Scientist: The target is the N-terminal TPP-binding domain of a bacterial thiamine pyrophosphate enzyme: MRADTTLATSVGLYAELRRQGYDFFIGVPCSGLKPFLRDLEADAPHPFIPAPREDVALALAAGAAMGGRKPVVYLQSSGLGHLVNPITSLLQPYGMNVHLLISLRTEPFEHHQMGKVAVPLLELLRYDDYTLVRDPKCDA

The starting nanobody is: QVQLQESGGGLVQAGGSLRLSCVASGRTFGGSRRVWFRQAPGKERKFVAAIRVVTIEYAESVKGRFTISRDNAKNTVHLQMNSLKPEDTAVYYCHSYNSTTGEDYWGKGTQVTVSS

A model of the two together, with the target as the first chain:
């Protein structure tokens, strides 16, 4: 059942996530999240910690969740493949809540396939705790 | 143990309004979708509206007439239904999905009946 193709804007997104109580942010920076990352970086009490890879980000976020934080992991859709194992083998078996902030990207051509399969993959994993963000370059 | 409780159904004339509520208790669902479905007699259950952390989705048949919203402090989701039509008559179900357990949770449903 695919009811989840609505894309958020990254403008004002950090402030809204903070208003909803999200208080730990880690991930792989990408151009599709530039306004969000600018606001995150400007919020002095919260360290800006880019991760080297999406699975590392998710593991650290899981640790933050165990510590009582409400984490967000940000990534572009091409990196979702790195999350399959930690979603199914860490988050789900141990009941850890991590929100995924996913810039949905189908360009350039090497990202085309993961951009098309990102939502079906999340459905197959039975993982629904995410926000899809519009990549401004993909506006027609 | 998570429990979902719908309320706000009833009988209303065509053109009228109702406001449904779905309260979740027992545990939070994180940022997973909170969803309204409906089921008319003899028909399959159909999607109505969904709300995530920052995005909202509607079935085409209800766009412009129904509004979904959430109250995070009360762990409650609302469905404001305006300009109701007889074809909106159904049992309305609240659904939440818990990504951390992989479990679907459903309420018992609330009857909405729209008379002409």
């Amino acid at each position: 059942m695919r009811a989840d193709t609505t894309l958020a804007t990254s403008v004002g997104l950090y402030a809204e996530l903070r208003r909803q109580g999200y208080d730990f942010f880690i991930g792989v920076p990408c151009s599709g999240l530039k306004p969000f990352l600018r606001d995150l970086e400007a919020d002095a009490p919260h360290p800006f910690i880019p991760a080297p890879r999406e699975d590392v980000a998710l593991a650290l976020a899981a640790g933050a969740a165990m510590g009582g934080r409400k984490p967000v992991v940000y990534l572009q859709s091409s990196g979702l493949g790195h999350l399959v194992n930690p979603i199914t083998s860490l988050l789900q078996p141990y009941g850890m809540n991590v929100h995924l902030l996913i810039s949905l990207r189908t360009e350039p051509f090497e990202h085309h396939q993961m951009g098309k399969v990102a939502v079906p993959l999340l459905e197959l994993l039975r993982y629904d705790d995410y926000t899809l963000v519009r990549d401004p370059k993909c506006d027609a | 143990q998570v429990q979902l409780q719908e309320s706000g159904g009833g009988l209303v004339q065509a053109g009228g309004s109702l406001r449904l509520s779905c309260v979740a208790s027992g545990r939070t669902f994180g940022g997973s979708r909170r969803v309204w479905f409906r089921q008319a007699p003899g028909k399959e259950r159909k999607f109505v509206a969904a709300i995530r952390v920052v995005t909202i989705e509607y079935a085409e048949s209800v766009k412009g007439r129904f509004t979904i919203s959430r109250d995070n402090a009360k762990n409650t989701v609302h469905l404001q239904m305006n300009s109701l039509k007889p074809e909106d008559t159904a049992v309305y179900y609240c659904h939440s999905y818990n990504s951390t357990t992989g479990e679907d949770y459903w309420g018992k449903g609330t009857q909405v009946t729209v008379s002409s």

Where do they meet?

Colleague: Around the target's loop from Arg126 to Asp129, its N-terminal stretch including Asp4, and nearby patches at Leu13 and Gly95. Numbering runs sequentially along each chain, without an antibody scheme. Every structure and outcome here is predicted; none is measured.

Scientist: Each mutant is compared with the parent sequence, the best nanobody so far. What does p.Arg52Glu do in CDR2?

Colleague: Computed binding goes down sharply. Arg52 forms salt bridges with target Asp4 and Asp128 and hydrogen bonds to Tyr130. The mutant has no reliable pose, though an acid would plausibly repel those aspartates.

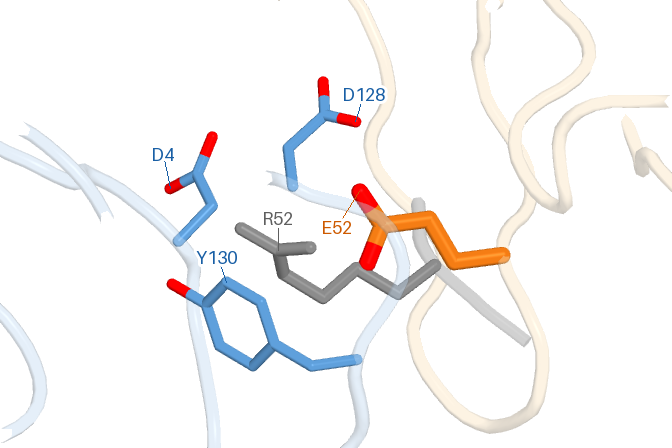
The site of p.Arg52Glu near target Asp4, Asp128 and Tyr130, with the old side chain gray, the new orange and target residues blue. The close-ups each come from a single predicted structure, whose polar contacts are dashed; the text goes by what most predictions agree on, which may be fewer bonds.

Scientist: And p.Gly102Thr, in CDR3?

Colleague: The modelled interaction gets stronger. Threonine keeps the backbone hydrogen bond to target Arg126 and also rests against that residue, which may outweigh a lost hydrogen bond from binder Tyr97 to Arg126. This becomes the parent sequence.

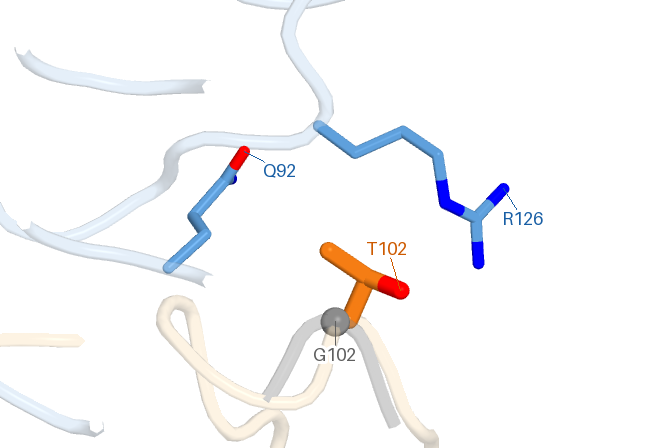
The p.Gly102Thr mutation with target Gln92 and Arg126.

Scientist: What about p.Arg52Lys?

Colleague: It is a poorer predicted binder. Lysine still hydrogen bonds to the backbone of target Asp128 and Tyr130, but loses the Asp4 salt bridge and the packing against Tyr130. Positive charge alone seems insufficient.

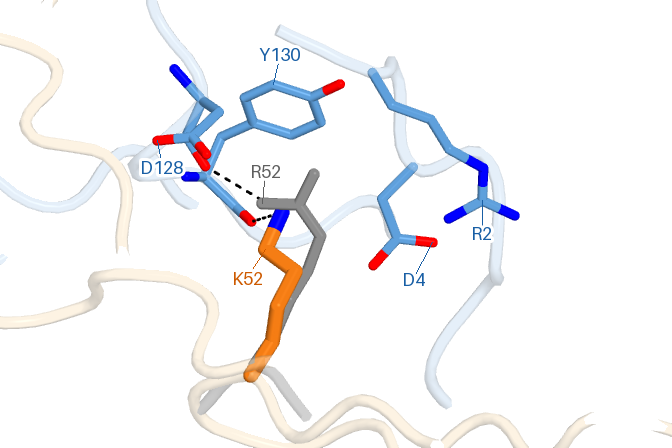
The p.Arg52Lys mutation with target Arg2, Asp4, Asp128 and Tyr130.

Scientist: And an aromatic ring there, p.Arg52Tyr?

Colleague: Computed binding goes down. Tyrosine lies against target Arg2, abandoning arginine's links to Asp4, Asp128 and Tyr130. A neutral ring probably suits this acidic spot poorly.

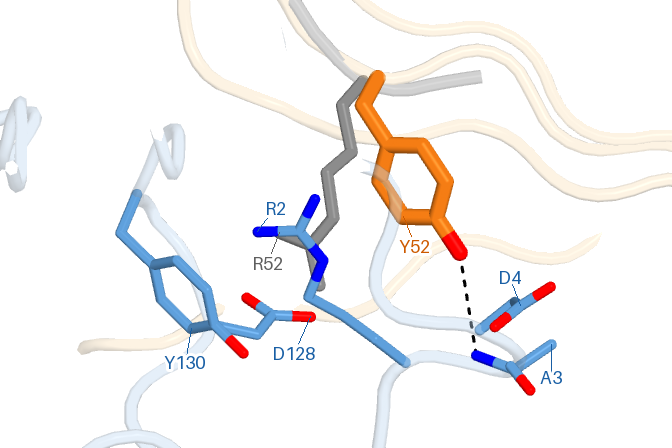
The p.Arg52Tyr mutation with target Arg2, Asp4, Asp128 and Tyr130.

Scientist: How does p.Tyr97Arg fare in CDR3?

Colleague: This mutant is expected to be a stronger binder, and becomes the parent sequence. Tyrosine touches target Met1, Arg126 and Asp128. Arginine stays against Arg126 and reaches Glu123, forming a salt bridge that apparently outweighs the neighboring positive charge.

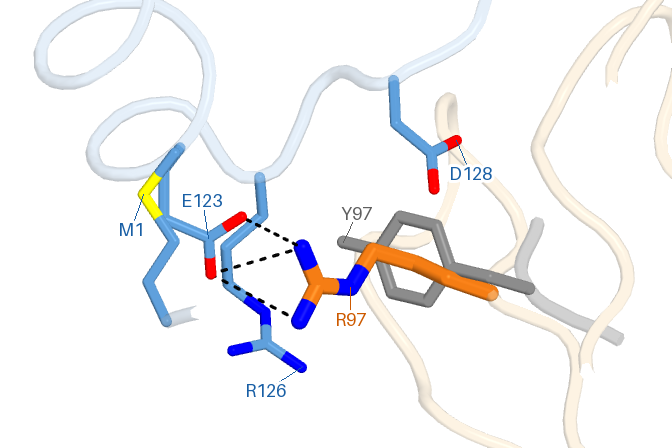
The p.Tyr97Arg mutation with target Met1, Glu123, Arg126 and Asp128.

Scientist: What happens with p.Ser32Asn in CDR1?

Colleague: Computed binding is essentially unchanged, so the parent sequence stays. Serine's hydrogen bond to target Asp128 gives way to contact with Asp128 and Asp129 and a bond to the latter's backbone, seemingly an even trade.

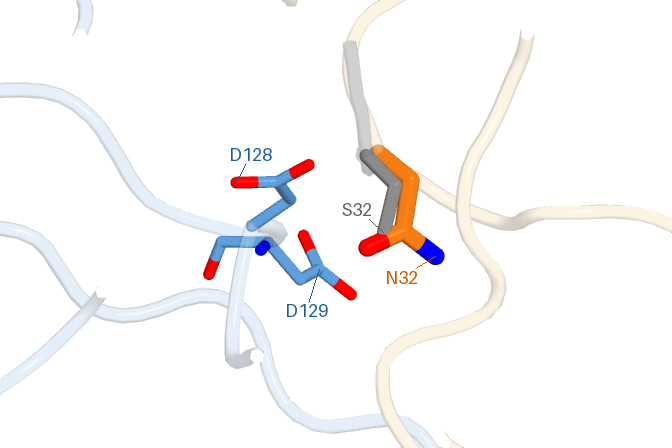
The p.Ser32Asn mutation with target Asp128 and Asp129.

Scientist: Suppose p.Ser32Asn comes with p.Thr100Ser and p.Thr102Gly, both in CDR3.

Colleague: The modelled interaction gets weaker. Asn32 now only grazes target Asp129. Ser100 trades contact with target Met96 for a hydrogen bond to Asn97, and Gly102 holds target Arg126 through the backbone alone. Since p.Ser32Asn is neutral by itself, the CDR3 changes may be responsible, but neither is isolated.

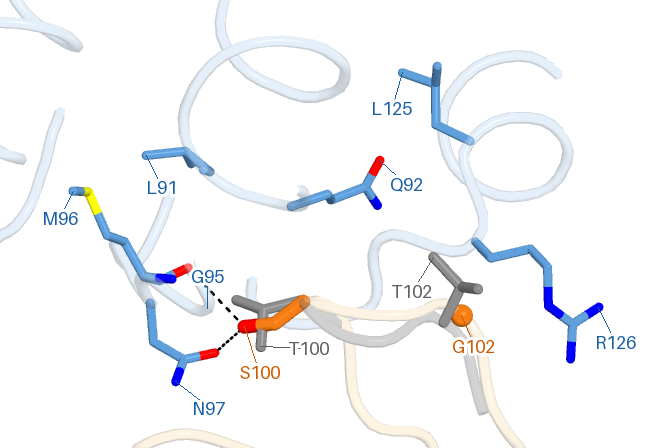
The p.Thr100Ser and p.Thr102Gly mutations with target Gly95, Met96, Asn97 and Arg126.

Scientist: And p.Gly30Asp in CDR1, p.Ile56Thr in CDR2 and p.Thr102Gly together?

Colleague: That is a better predicted binder, and all three enter the parent sequence. Gly30 has no stable contact, whereas aspartate forms a salt bridge with target Lys70. Position 56 skims target Thr6 either way, and Gly102 retains only its backbone bond to target Arg126. The new charge pair is a plausible cause, though this mutant cannot apportion credit.

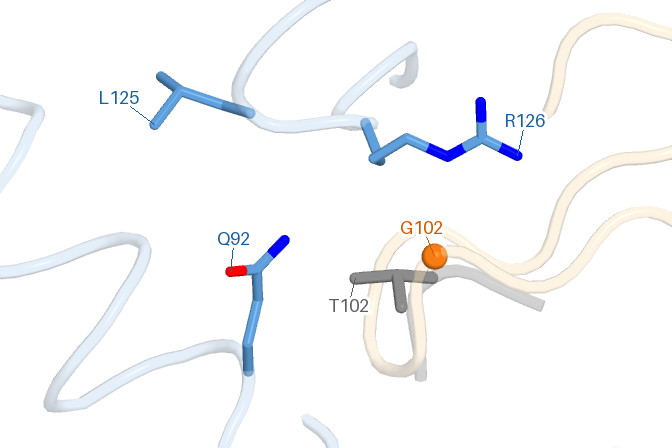
The p.Thr102Gly mutation with target Gln92, Leu125 and Arg126.

Scientist: What about combining p.Arg33Asp in CDR1 with p.Thr100Arg and p.Asp104Tyr in CDR3?

Colleague: The result is expected to be a much weaker binder. Position 33 swaps a salt bridge with target Asp4 for one with Arg2, and puts negative charge beside Asp128. Arg100 shifts from target Met96 to Asn97, while Tyr104 forfeits the salt bridge to target Arg126. Any of these could contribute.

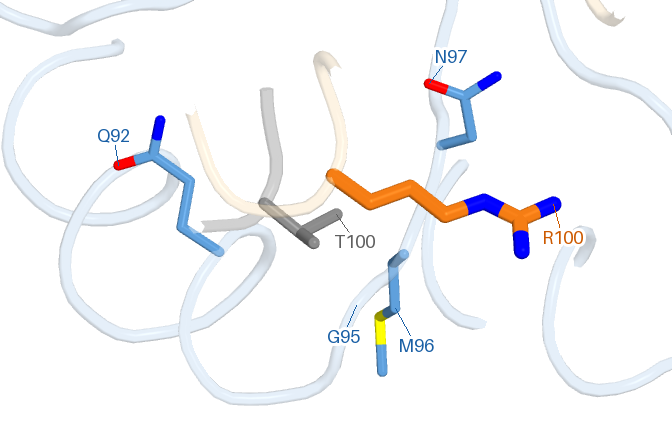
The p.Thr100Arg mutation with target Gln92, Gly95, Met96 and Asn97.

Scientist: How about p.Phe29Met in CDR1?

Colleague: Computed binding goes down. Phenylalanine leans on target Asn97, while methionine finds no lasting partner. Binder Arg27 also loses its hydrogen bond to the backbone of target Gly95, so the ring may help position this loop.

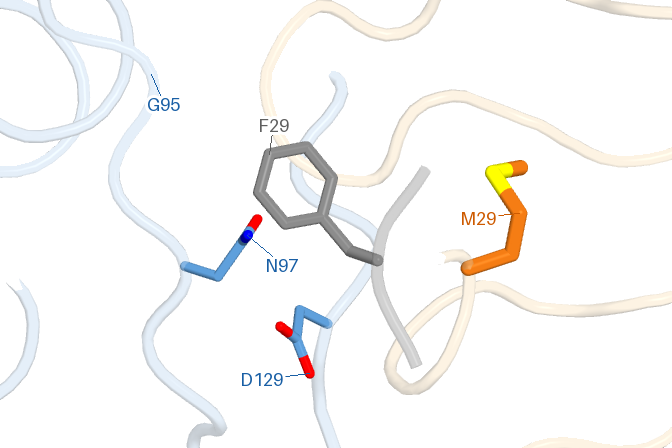
The p.Phe29Met mutation with target Gly95, Asn97 and Asp129.

Scientist: And p.Gly31His, in the same loop?

Colleague: It makes a poorer predicted binder. Glycine brushes target Tyr22 and the stretch from Asp128 to Tyr130. Histidine makes no consistent contact, and binder Arg27, Phe29 and Asp30 lose contacts too. Perhaps the loop needs glycine's small size or flexibility.

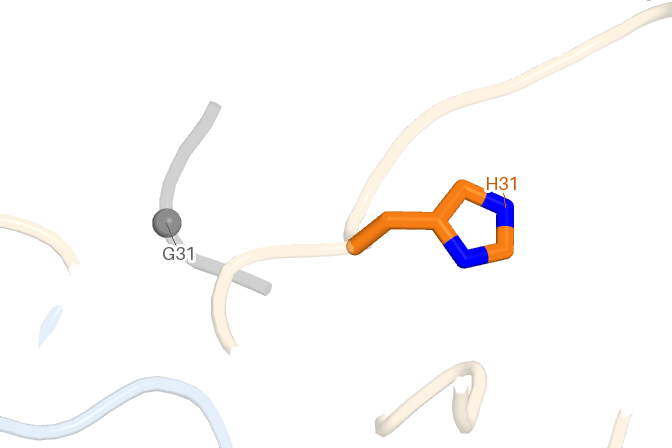
The p.Gly31His mutation, with the old binder laid onto the new pose and no target residue close enough to draw.

Scientist: What does p.Arg52Leu do?

Colleague: The modelled interaction gets much weaker. Leucine only grazes target Tyr130. Its hydrocarbon side chain cannot replace the salt bridge to Asp4 or the hydrogen bonds to Asp128 and Tyr130, which likely explains the drop.

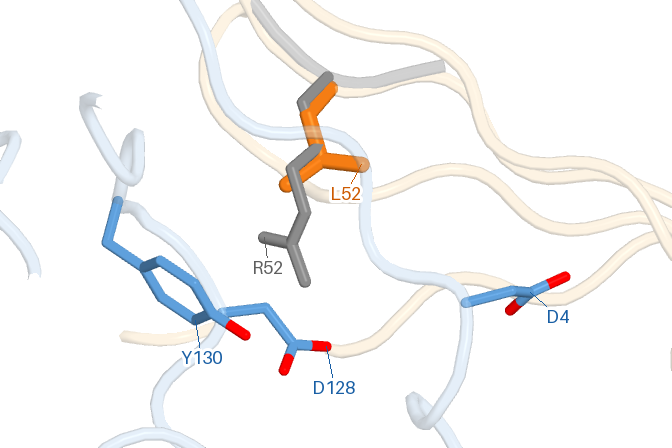
The p.Arg52Leu mutation with target Asp4, Asp128 and Tyr130.

Scientist: Take p.Asp30Gly, p.Ser32Pro and p.Thr100Ser together.

Colleague: Computed binding falls steeply. Gly30 gives up the salt bridge to target Lys70. Pro32 sits against target Asp129, where serine only skims Asp128. Ser100 loses packing with target Met96 but hydrogen bonds to its backbone and to Asn97. Binder Arg27 and Phe29 also let go, suggesting a disturbed CDR1, though no single mutation can be blamed.

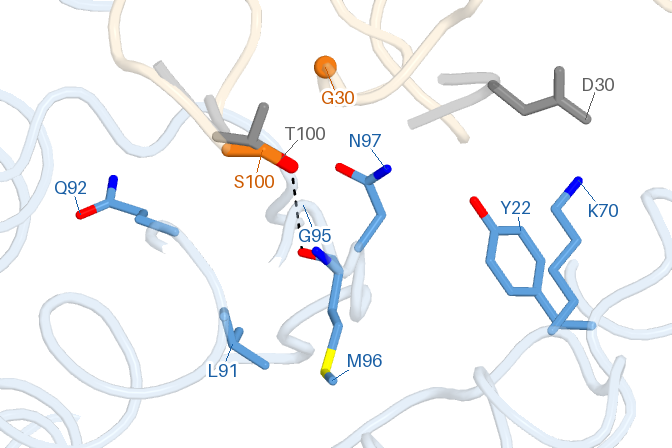
The p.Thr100Ser and p.Asp30Gly mutations with target Lys70, Gly95, Met96 and Asn97.

Scientist: What about p.Gly31Asp?

Colleague: That mutant is a far poorer predicted binder. Aspartate holds no stable contact, and binder Arg27, Phe29 and Asp30 lose contacts, as with histidine. A side chain here seems disruptive, and an acid may also be repelled by target Asp128 and Asp129.

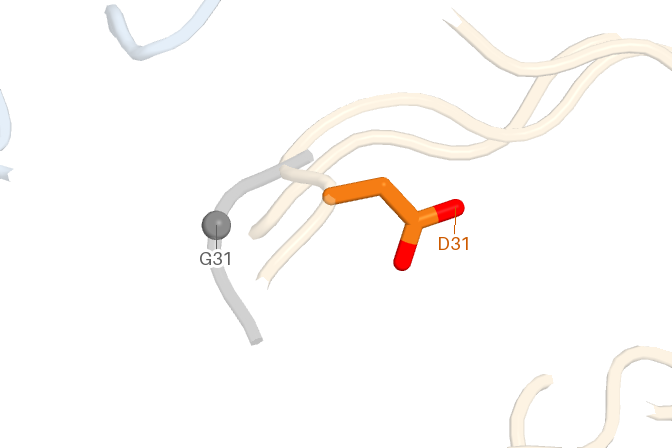
The p.Gly31Asp mutation, with the old binder laid onto the new pose and no target residue near enough to show.

Scientist: And p.Asp30Gln?

Colleague: It is expected to be a weaker binder. Glutamine still touches target Lys70, but a hydrogen bond replaces the salt bridge, and binder Arg27 and Phe29 lose their contacts. This suggests the negative charge matters.

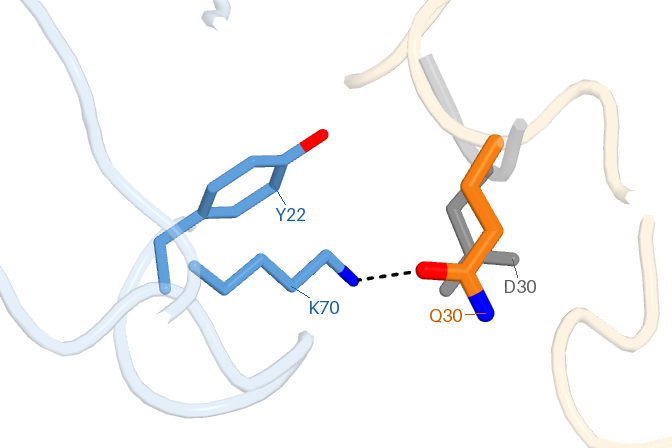
The p.Asp30Gln mutation with target Tyr22 and Lys70.

Scientist: How does p.Val54Lys fare in CDR2?

Colleague: The modelled interaction becomes far weaker. Valine nestles against target Leu13 and Thr131. Lysine keeps Leu13 and hydrogen bonds to the backbone of Val11, but loses Thr131, while binder Val53 leaves target Tyr22. A long, charged side chain probably fits this largely nonpolar patch badly.

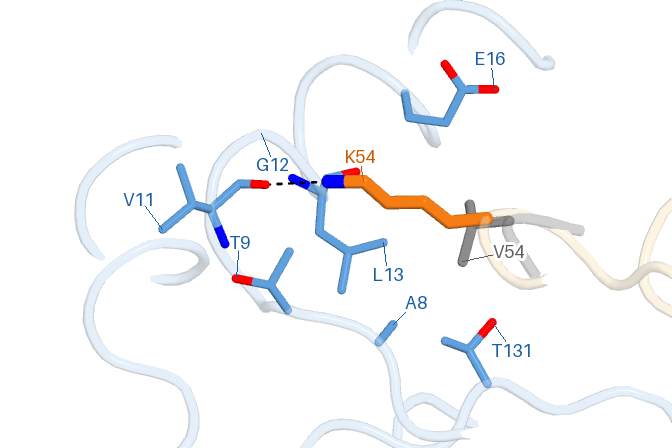
The p.Val54Lys mutation with target Val11, Leu13 and Thr131.

Scientist: Which design is best overall?

Colleague: The one carrying p.Gly30Asp, p.Ile56Thr and p.Tyr97Arg, with position 102 back to glycine. It is a far better predicted binder than the start, with a confidently modelled interface.

Its sequence is: QVQLQESGGGLVQAGGSLRLSCVASGRTFDGSRRVWFRQAPGKERKFVAAIRVVTTEYAESVKGRFTISRDNAKNTVHLQMNSLKPEDTAVYYCHSRNSTTGEDYWGKGTQVTVSS

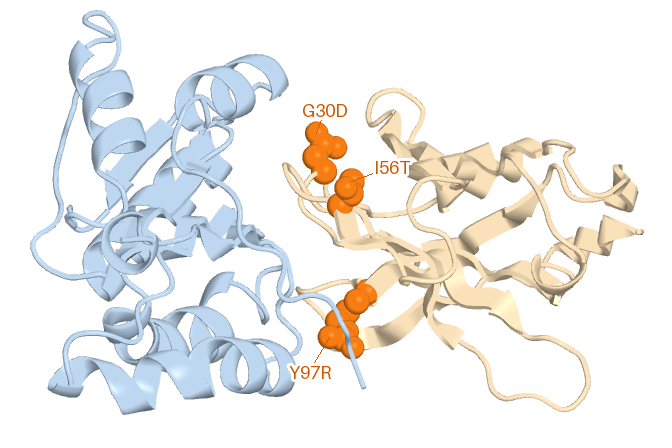
The final complex, with the target pale blue, the binder pale orange and side chains that differ from the start as orange spheres.

Scientist: So what does this target want from a binder?

Colleague: The predictions favor well-placed charges. Arginine at binder position 52 beats every replacement tried, tying together target Asp4, Asp128 and Tyr130. Arginine at 97 pairs with target Glu123, and aspartate at 30 with target Lys70. Binder Arg33 and Asp104 bridge to target Asp4 and Arg126 respectively, though neither is tested alone.

Around those charges, the predictions favor phenylalanine at 29 against target Asn97, glycine at 31, and compact, nonpolar valine at 54 against target Leu13 and Thr131. Position 32 accepts serine or asparagine. They disfavor acids facing the target's aspartates, histidine or aspartate at 31, lysine at 54, and trading a salt bridge for a neutral contact at 30 or 52.